The target was an Hpt domain-containing protein from Calditrichota, or possibly one domain of it: MADKLLDYNDALERLGGDEEFLNELLEELLGQVDENLSQIEQALKSQDYENLKSLAHSLKGASANLNVTRMATHFMELEKRGSEHNIAGADDLLQRVKTDRDELAAFLQRN

The starting binder was an antibody Fv: VH: QVQLVQSGAEVKKPGSSVKVSCKASGGSIDYVAIHWVRQAPGQGLEWIGRILLLLGLRNYNQKFKGRATITADKSTSTAYMELSSLRSEDTAVYYCARSRRRYFDALVYWGQGTLVTVSS VL: QIQLTQSPSSLSASVGDRVTITCSASSSVKYIYWYQQKPGKAPKAWIYYTSKLVSGVPSRFSGSGSGTDYTLTISSLQPEDFATYYCQQTNSFPFTFGGGTKVEIK

Here is the predicted structure of the unmutated complex.
Amino acid sequence: MADKLLDYNDALERLGGDEEFLNELLEELLGQVDENLSQIEQALKSQDYENLKSLAHSLKGASANLNVTRMATHFMELEKRGSEHNIAGADDLLQRVKTDRDELAAFLQRN
Amino acid sequence: QVQLVQSGAEVKKPGSSVKVSCKASGGSIDYVAIHWVRQAPGQGLEWIGRILLLLGLRNYNQKFKGRATITADKSTSTAYMELSSLRSEDTAVYYCARSRRRYFDALVYWGQGTLVTVSS
Amino acid sequence: QIQLTQSPSSLSASVGDRVTITCSASSSVKYIYWYQQKPGKAPKAWIYYTSKLVSGVPSRFSGSGSGTDYTLTISSLQPEDFATYYCQQTNSFPFTFGGGTKVEIK
Repeated sequence: MADKLLDYNDALERLGGDEEFLNELLEELLGQVDENLSQIEQALKSQDYENLKSLAHSLKGASANLNVTRMATHFMELEKRGSEHNIAGADDLLQRVKTDRDELAAFLQRN
Repeated sequence: QVQLVQSGAEVKKPGSSVKVSCKASGGSIDYVAIHWVRQAPGQGLEWIGRILLLLGLRNYNQKFKGRATITADKSTSTAYMELSSLRSEDTAVYYCARSRRRYFDALVYWGQGTLVTVSS
Repeated sequence: QIQLTQSPSSLSASVGDRVTITCSASSSVKYIYWYQQKPGKAPKAWIYYTSKLVSGVPSRFSGSGSGTDYTLTISSLQPEDFATYYCQQTNSFPFTFGGGTKVEIK
């Protein structure tokens, strides 16, 4: 699977080379992940499949739009669990998202 | 120059819905956040929600969750806020506000406001 | 949700007075924004990121603070400063405003 968390240069080209703007969008994505992780955890615990699917779908789309491909893939898998009413392996996927989030945060701190 | 022009005042009955439009000129809304804020007569400001179209993300004040829907039409540079199941306490001036390209939560440009009156 | 308490809710002062408005957050926030609103008009962005003046805002306005305690100061009140001032936090959803401070000129 993609070991690379994000394709920064391709995202930068799509934004006309505006690095400050791309970094602000990545910060916004990071904040949105942080705001929604507790809700995803609660949806898993309560088996709220509709909410799990909806939250994961949203964050998959946002991640993909910024070429944060590895995180988008993990949200896609969480969305699939919601759609299938099956939480098998979802705790591991949530941990992978937390790892992706931490790597994105570390990337942004290097500026 | 950026301008936000909102749709006109509306008088609504309890239980109905209202959809307020906010047309942006002077730039695309693709790279900015559009916020909705309301102000009841003689009262303060209350944030309803925002849309960040580039990322496909919407955030709502939980007070309005289930009743408020924020959308946008990229081709016309127009944002919309629909509020359903209206009550008399929803009587307010509804504002749209836009960020600059950066700092999505700084409400730099404001529409003129749309008065929505809910009365039986 | 983070509640913002503004103090005072209203004040009356003379032209030339130093005016200070406070905004207290129920938990720590990174920045506070300030808006000026005149009767019958939309709010105007006034101060962003706690201390940075929006273009066109007179230099007699200043903002400061950190954590939970923030202020807007008018060093020498002018007649055109008659308005209501609102603080806002965007640290967490839902975004919230303070209750406003109405500034009246004697």

The site was largely helical. Target Phe21, Leu25, Ala62 and Leu66 offered nonpolar surface, while Asp18, Glu20, Glu24, Glu28 and Glu35 supplied negative charge. The binder engaged it mainly through CDR-H2 and CDR-H3.

Binder residues are marked heavy or light and numbered sequentially along each chain. Each design was made from the best one so far, called the template. All structures and outcomes were computed predictions, untested by experiment.

## Heavy 55 and 59

Heavy p.Leu55Arg and p.Asn59Tyr altered CDR-H2, where the leucine had rested on target Leu25 and Leu66 and the asparagine had hydrogen-bonded to Gln32. Predicted binding dropped sharply. No reliable pose emerged. Burying a charge against leucines was a plausible cause, although the swaps were not separated.

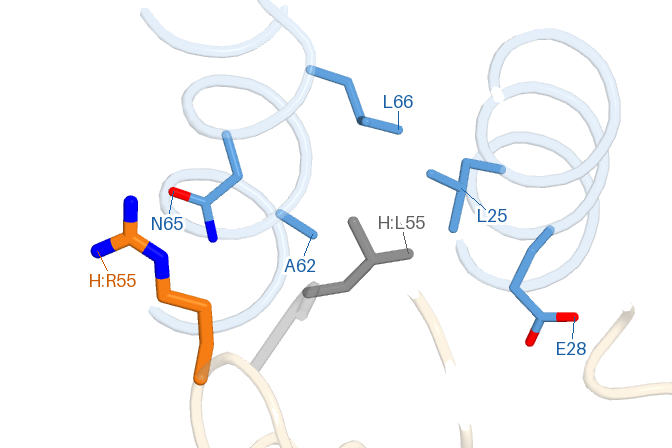
Heavy p.Leu55Arg is overlaid on the template's pose near target Leu25 and Leu66, with the old side chain gray, the new one orange and target residues blue. Each close-up shows one of several predicted models, with close polar atoms joined by dashes; the text counts only contacts that most of the models share.

## Heavy 59 and light 93

Heavy p.Asn59Gln lengthened the partner of target Gln32, and light p.Phe93Tyr added a hydroxyl to the CDR-L3 ring lying against target Glu35. Compared with the template, the pair produced looser predicted binding. Both contacts survived, and the glutamine added packing against Gln32, so the contacts left the loss unexplained.

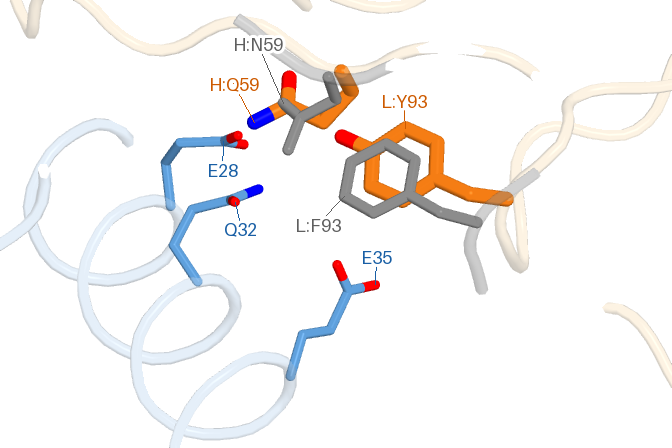
Heavy p.Asn59Gln and light p.Phe93Tyr appear with target Gln32 and Glu35.

## Heavy 50 and 55

Heavy p.Arg50Lys changed the CDR-H2 residue salt-bridged to target Glu28, and p.Leu55Phe enlarged the one touching Leu25 and Leu66. With both introduced, the computed verdict was severe impairment. The binder could not be placed with confidence. Lysine may have lacked arginine's reach, or the ring may have been too bulky.

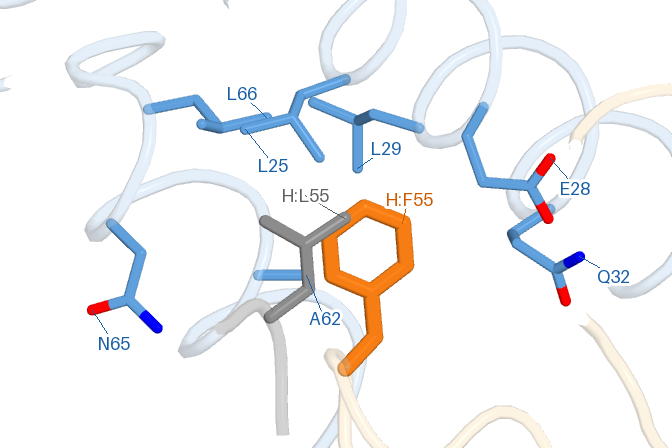
Heavy p.Leu55Phe is shown with target Leu25, Ala62 and Leu66.

## Heavy 102

Heavy p.Arg102Ser removed a CDR-H3 side chain that had lain against target Glu20 and formed a salt bridge with it. In this variant, predicted recognition was far poorer. No dependable pose remained, but the lone swap suggested that a long cation mattered at this acidic spot.

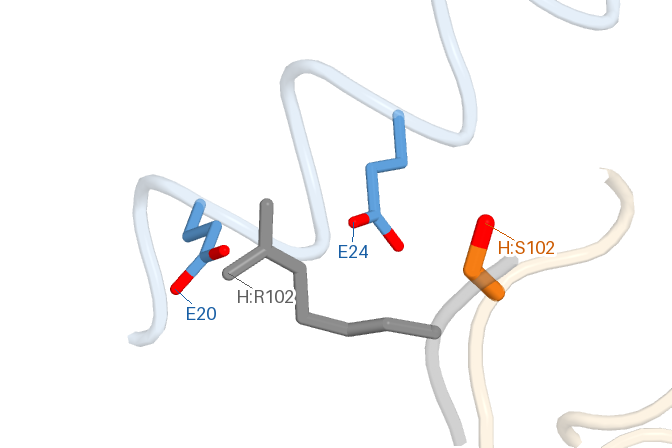
Heavy p.Arg102Ser is shown with target Glu20 and Glu24.

## Heavy 54

Heavy p.Leu54Ile reshaped a CDR-H2 residue that had touched target Leu25 and made a backbone hydrogen bond to Asn65. The complex was predicted to be tighter, and this design became the template. Isoleucine kept both contacts and also reached target Phe21. Branching nearer the backbone probably fitted the nonpolar surface better.

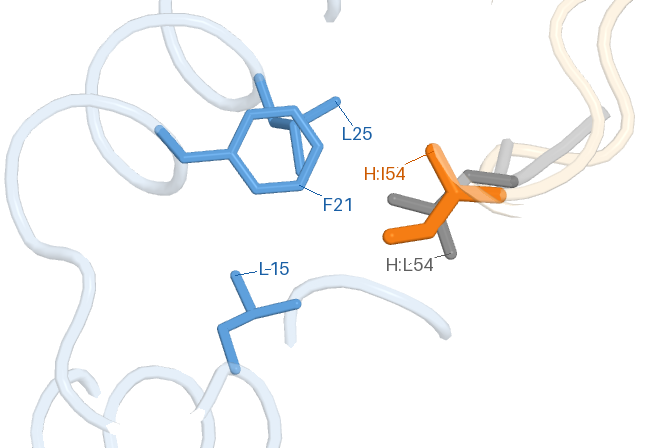
Heavy p.Leu54Ile appears with target Leu15, Phe21 and Leu25.

## Heavy 105

Heavy p.Asp105Lys reversed a negative CDR-H3 charge that had sat close to target Glu28. Modelled binding held steady, and the swap was not kept. The lysine only grazed Glu28, and heavy Leu57 lost contact with target Ser58. Any relief of repulsion was apparently small or offset.

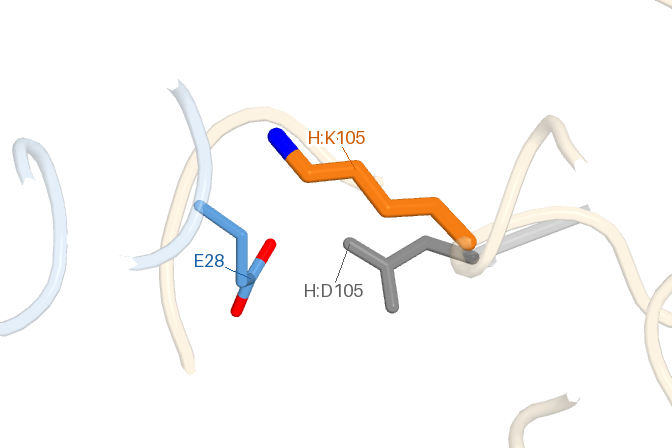
Heavy p.Asp105Lys is shown with target Glu28.

## Heavy 52 and 102, light 91

Heavy p.Leu52Ile and p.Arg102Ile came with light p.Asn91His. The CDR-H2 leucine had touched target Glu28, the arginine had paired with Glu20 and Glu24 in this template, and the CDR-L3 asparagine had no lasting contact. Relative to the template, the swaps produced much looser predicted binding.

Heavy Ile52 still met target Glu28, and light His91 remained unengaged. Heavy Ile102 lay against target Glu24 and Leu25, while heavy Phe104 lost its contact with Glu24. The missing salt bridges were the likeliest cause, in keeping with the serine result.

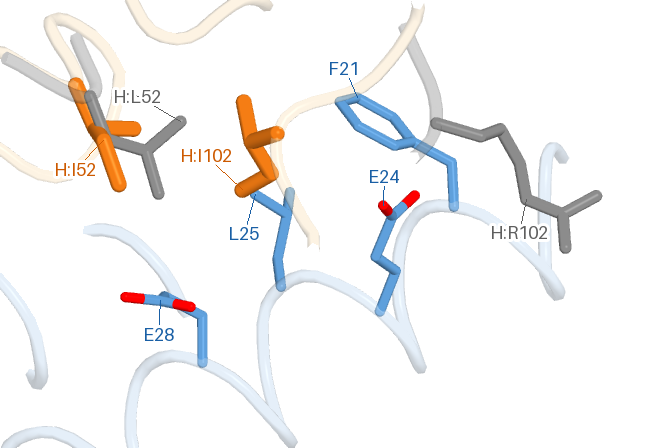
Heavy p.Arg102Ile and p.Leu52Ile appear near target Glu24, Leu25 and Glu28, with the old binder overlaid on the new pose.

## Heavy 103

Heavy p.Tyr103Asn replaced a CDR-H3 residue with a backbone hydrogen bond to target Glu24. Predicted recognition was intact, and the template stood. Asparagine scarcely reached Glu24, which suggested that neither the ring nor that bond was essential.

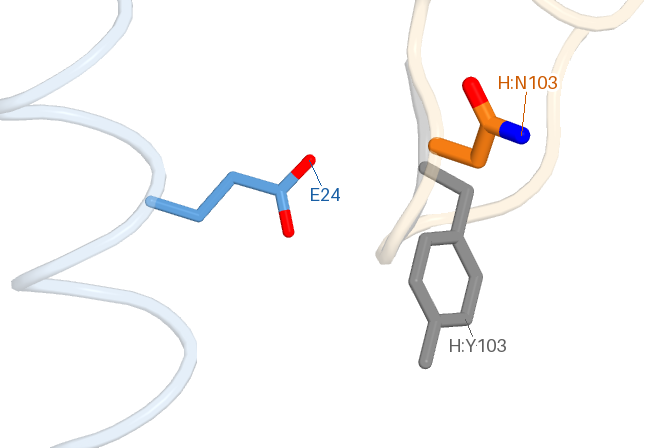
Heavy p.Tyr103Asn is shown with target Glu24.

## Heavy 104

Heavy p.Phe104Leu removed a CDR-H3 ring that had rested on target Phe21, Glu24 and Leu25. The modelled complex was about as tight as before, so the template stayed. Leucine lost Leu25 but kept the other contacts and gained a backbone hydrogen bond to Glu24, perhaps an even trade.

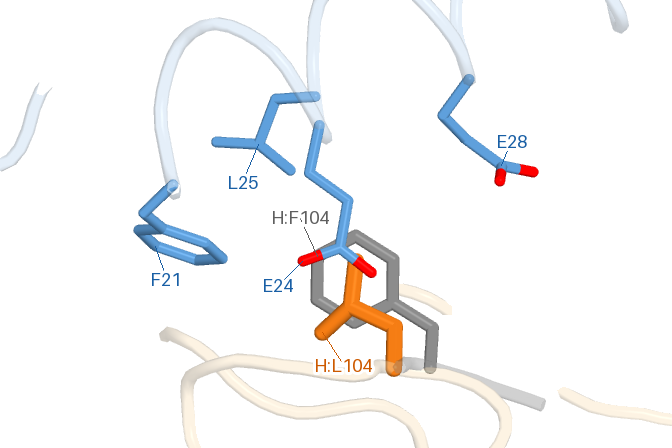
Heavy p.Phe104Leu appears with target Phe21, Glu24 and Leu25.

## Heavy 57 and light 93

Heavy p.Leu57Ser shortened a CDR-H2 side chain spanning target Gln32, Ser58 and Ala62, while light p.Phe93His changed the neighbor of target Glu35. Computed binding held level, and neither swap was retained. Serine touched only Gln32, histidine made no persistent contact, and heavy Leu55 parted from target Leu25. The lost packing seemed to have contributed little.

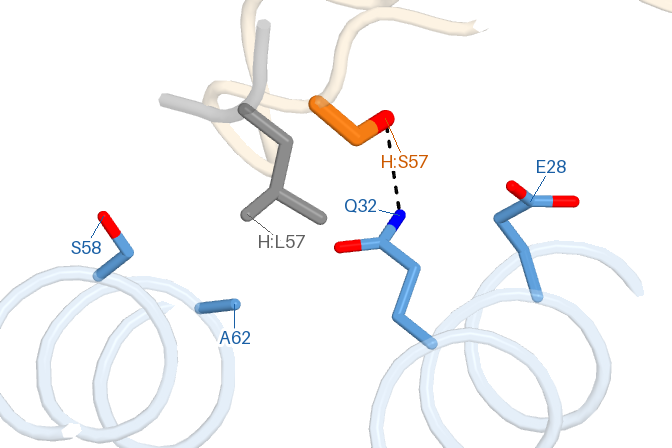
Heavy p.Leu57Ser is shown with target Gln32, Ser58 and Ala62.

## Heavy 30 and 104

Heavy p.Asp30Tyr, at a CDR-H1 position without stable target contact, accompanied heavy p.Phe104Leu, which again took the ring off target Phe21, Glu24 and Leu25. With both introduced, the predicted verdict was improvement, and both entered the template.

The leucine made the same contacts as before, and the tyrosine found no steady partner. Since the leucine alone had been neutral, the gain pointed to heavy Tyr30 or to the combination. Removing a negative charge may have helped against an acidic target.

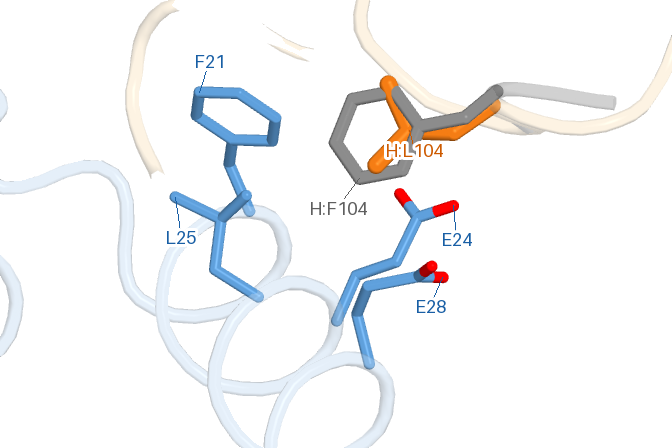
Heavy p.Phe104Leu is drawn with target Phe21, Glu24, Leu25 and Glu28.

## Heavy 59

Heavy p.Asn59Arg replaced the amide hydrogen-bonded to target Gln32. Predicted recognition was essentially unchanged, and asparagine stayed. Arginine lay along Gln32 and formed salt bridges with target Glu28 and Glu35. The cost of desolvating and ordering a flexible charged side chain may have cancelled their benefit.

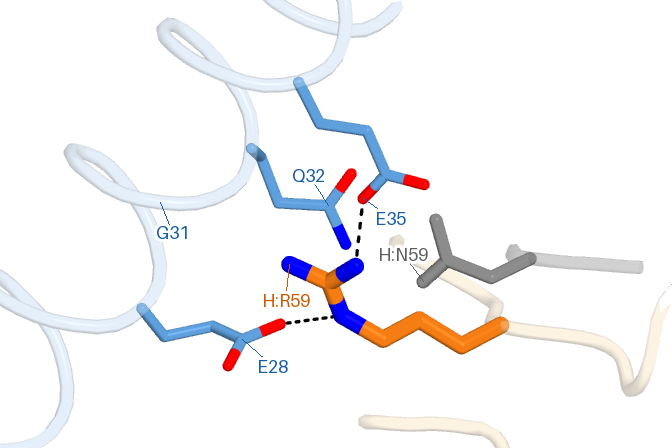
Heavy p.Asn59Arg appears with target Glu28, Gln32 and Glu35.

## Heavy 31 and 104

Heavy p.Tyr31Phe altered the CDR-H1 ring on target Phe21, and heavy p.Leu104Tyr replaced the leucine meeting target Phe21 and Glu24. The complex was predicted to be about as tight as with the template, which was retained. Phenylalanine additionally reached target Leu15. The new tyrosine added packing against target Leu25 and Glu28, and hydrogen-bonded to Glu28 and the Glu24 backbone. Why these richer contacts brought no gain was unclear.

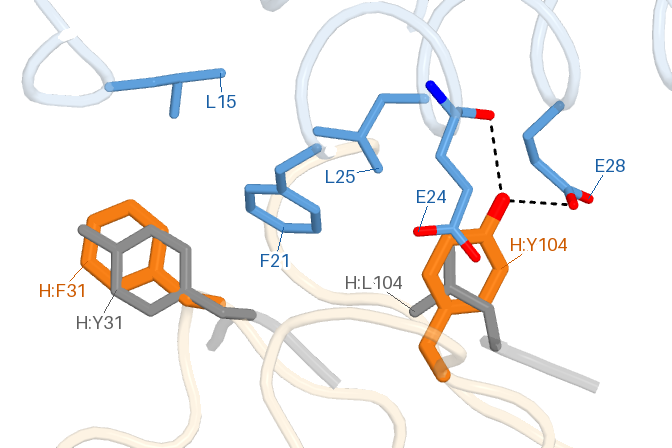
Heavy p.Tyr31Phe and p.Leu104Tyr appear with target Leu15, Phe21, Glu24 and Glu28.

## Heavy 34, 103 and 105

Heavy p.Ile34Val, p.Tyr103Asn and p.Asp105Lys came together. The CDR-H1 isoleucine had no regular target contact, the tyrosine had a backbone hydrogen bond to target Glu24, and the aspartate lay near Glu28. Compared with the template, they produced tighter predicted binding, and all were carried forward.

Valine stayed out of contact, asparagine brushed Glu24, and lysine brushed both glutamates. Heavy Leu104 gained packing against target Glu28 as heavy Leu55 lost it. A better charge match may have contributed, but the asparagine and lysine had each been neutral on an earlier template, so no single swap could be credited.

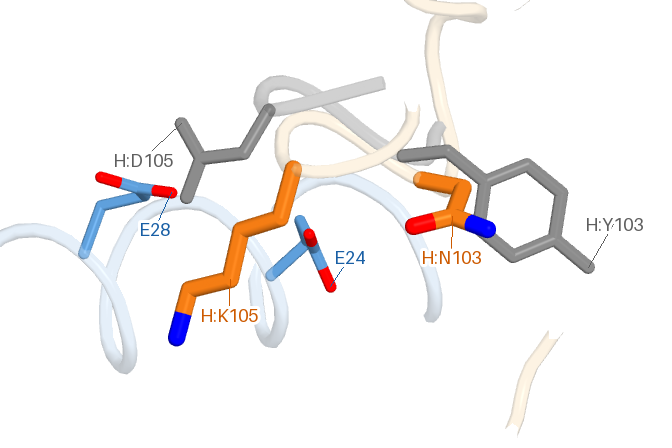
Heavy p.Tyr103Asn and p.Asp105Lys appear with target Glu24 and Glu28.

## Heavy 57, 59 and 101

This design combined heavy p.Leu57Ile, p.Asn59Tyr and p.Arg101Asn. The leucine had touched target Gln32 and Ala62, the asparagine had bonded to Gln32, and the CDR-H3 arginine had paired with Asp18 while resting on Phe21. With these introduced, the computed verdict was severe impairment.

Isoleucine kept only Gln32, the other new residues made glancing contacts, and heavy Leu55 left target Leu25. Losing the Asp18 salt bridge was a plausible cause, though heavy Tyr59 had also featured in an earlier large decline.

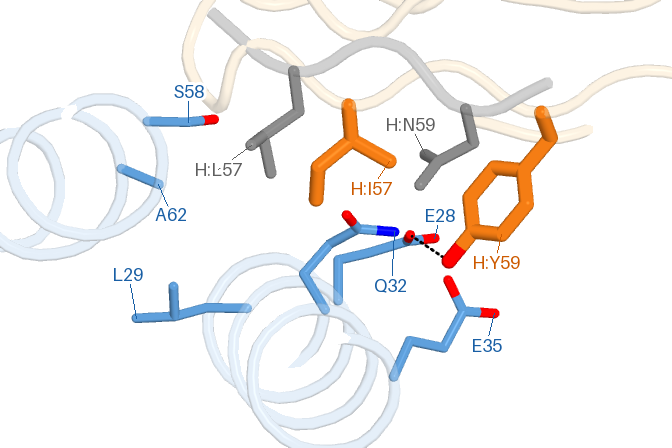
Heavy p.Leu57Ile and p.Asn59Tyr appear with target Gln32, Glu35 and Ala62.

## Light 95

Light p.Phe95Trp enlarged a CDR-L3 ring that had no sustained target contact. Predicted recognition was intact, and the template was unchanged. Tryptophan likewise found no partner, probably because it lay too far from the target.

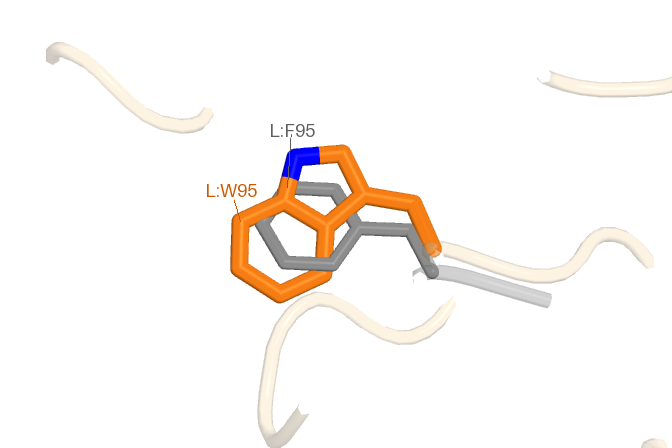
Light p.Phe95Trp is shown with no target residue near enough to draw.

## Heavy 31 and 54

Heavy p.Tyr31Val removed the ring on target Phe21, and heavy p.Ile54Leu reverted the residue meeting target Phe21, Leu25 and Asn65. The complex was predicted to be far looser than with the template. Both positions kept their partners, so the contacts offered no explanation. The reversion probably surrendered the earlier gain, and valine may have covered Phe21 less fully.

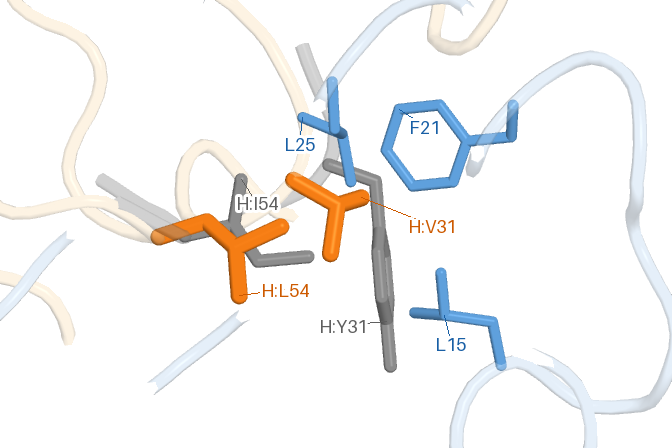
Heavy p.Tyr31Val and p.Ile54Leu appear with target Leu15, Phe21 and Leu25.

## Heavy 50, 52 and 55

Heavy p.Arg50Phe, p.Leu52Asp and p.Leu55Ile changed, respectively, the salt bridge to target Glu28, the packing against it, and the contact with Leu25, Ala62 and Leu66. Modelled binding dropped steeply, and no trustworthy pose was found. Removing a cation while adding an anion beside Glu28 probably created repulsion, although the isoleucine may also have fitted poorly.

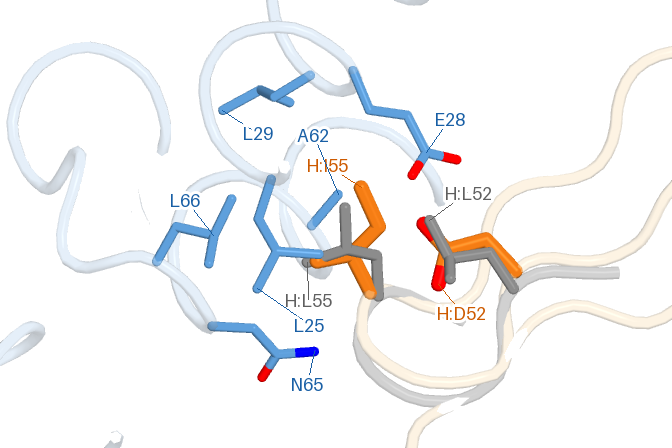
Heavy p.Leu52Asp and p.Leu55Ile appear with target Leu25, Glu28 and Leu66.

## The resulting binder

The best design carried heavy p.Asp30Tyr, p.Ile34Val, p.Leu54Ile, p.Tyr103Asn, p.Phe104Leu and p.Asp105Lys, with the light chain unchanged. It was predicted to bind far better than the start, through a confidently modelled interface.

Its sequence was: VH: QVQLVQSGAEVKKPGSSVKVSCKASGGSIYYVAVHWVRQAPGQGLEWIGRILLILGLRNYNQKFKGRATITADKSTSTAYMELSSLRSEDTAVYYCARSRRRNLKALVYWGQGTLVTVSS VL: QIQLTQSPSSLSASVGDRVTITCSASSSVKYIYWYQQKPGKAPKAWIYYTSKLVSGVPSRFSGSGSGTDYTLTISSLQPEDFATYYCQQTNSFPFTFGGGTKVEIK

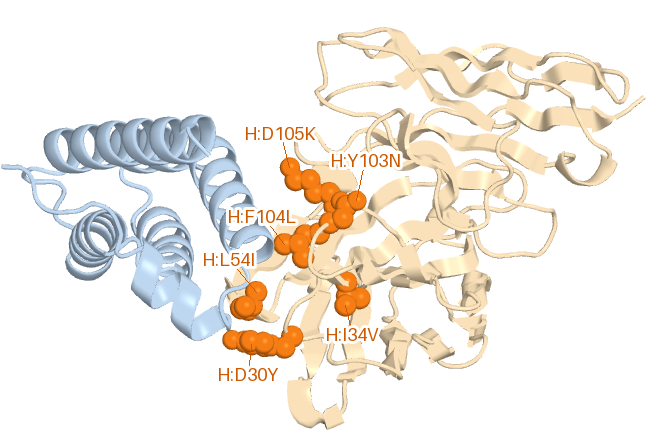
The whole complex shows the target in pale blue and the binder in pale orange, with side chains that differ from the start as orange spheres.

The predictions favored a closely fitted nonpolar center: heavy Ile54 on target Phe21 and Leu25, heavy Leu55 on target Leu25, Ala62 and Leu66, and an aromatic ring at heavy 31. Heavy 104 accepted leucine, phenylalanine or tyrosine. Around this center they favored arginines, with heavy Arg50 facing target Glu28, heavy Arg101 facing Asp18, and heavy Arg102 facing Asp18 and Glu20. Of these arginines, only Arg102 was tested alone.

Heavy 57 and 103 and light 93 and 95 tolerated some change, and heavy 59 accepted asparagine or arginine. Extra contacts alone did not ensure a gain, and removing the binder's aspartates accompanied improvement only in combinations. The predictions argued against losing the arginines and, less certainly because those swaps came in groups, against charge or bulk at heavy 55, tyrosine at heavy 59, or a new acid beside target Glu28.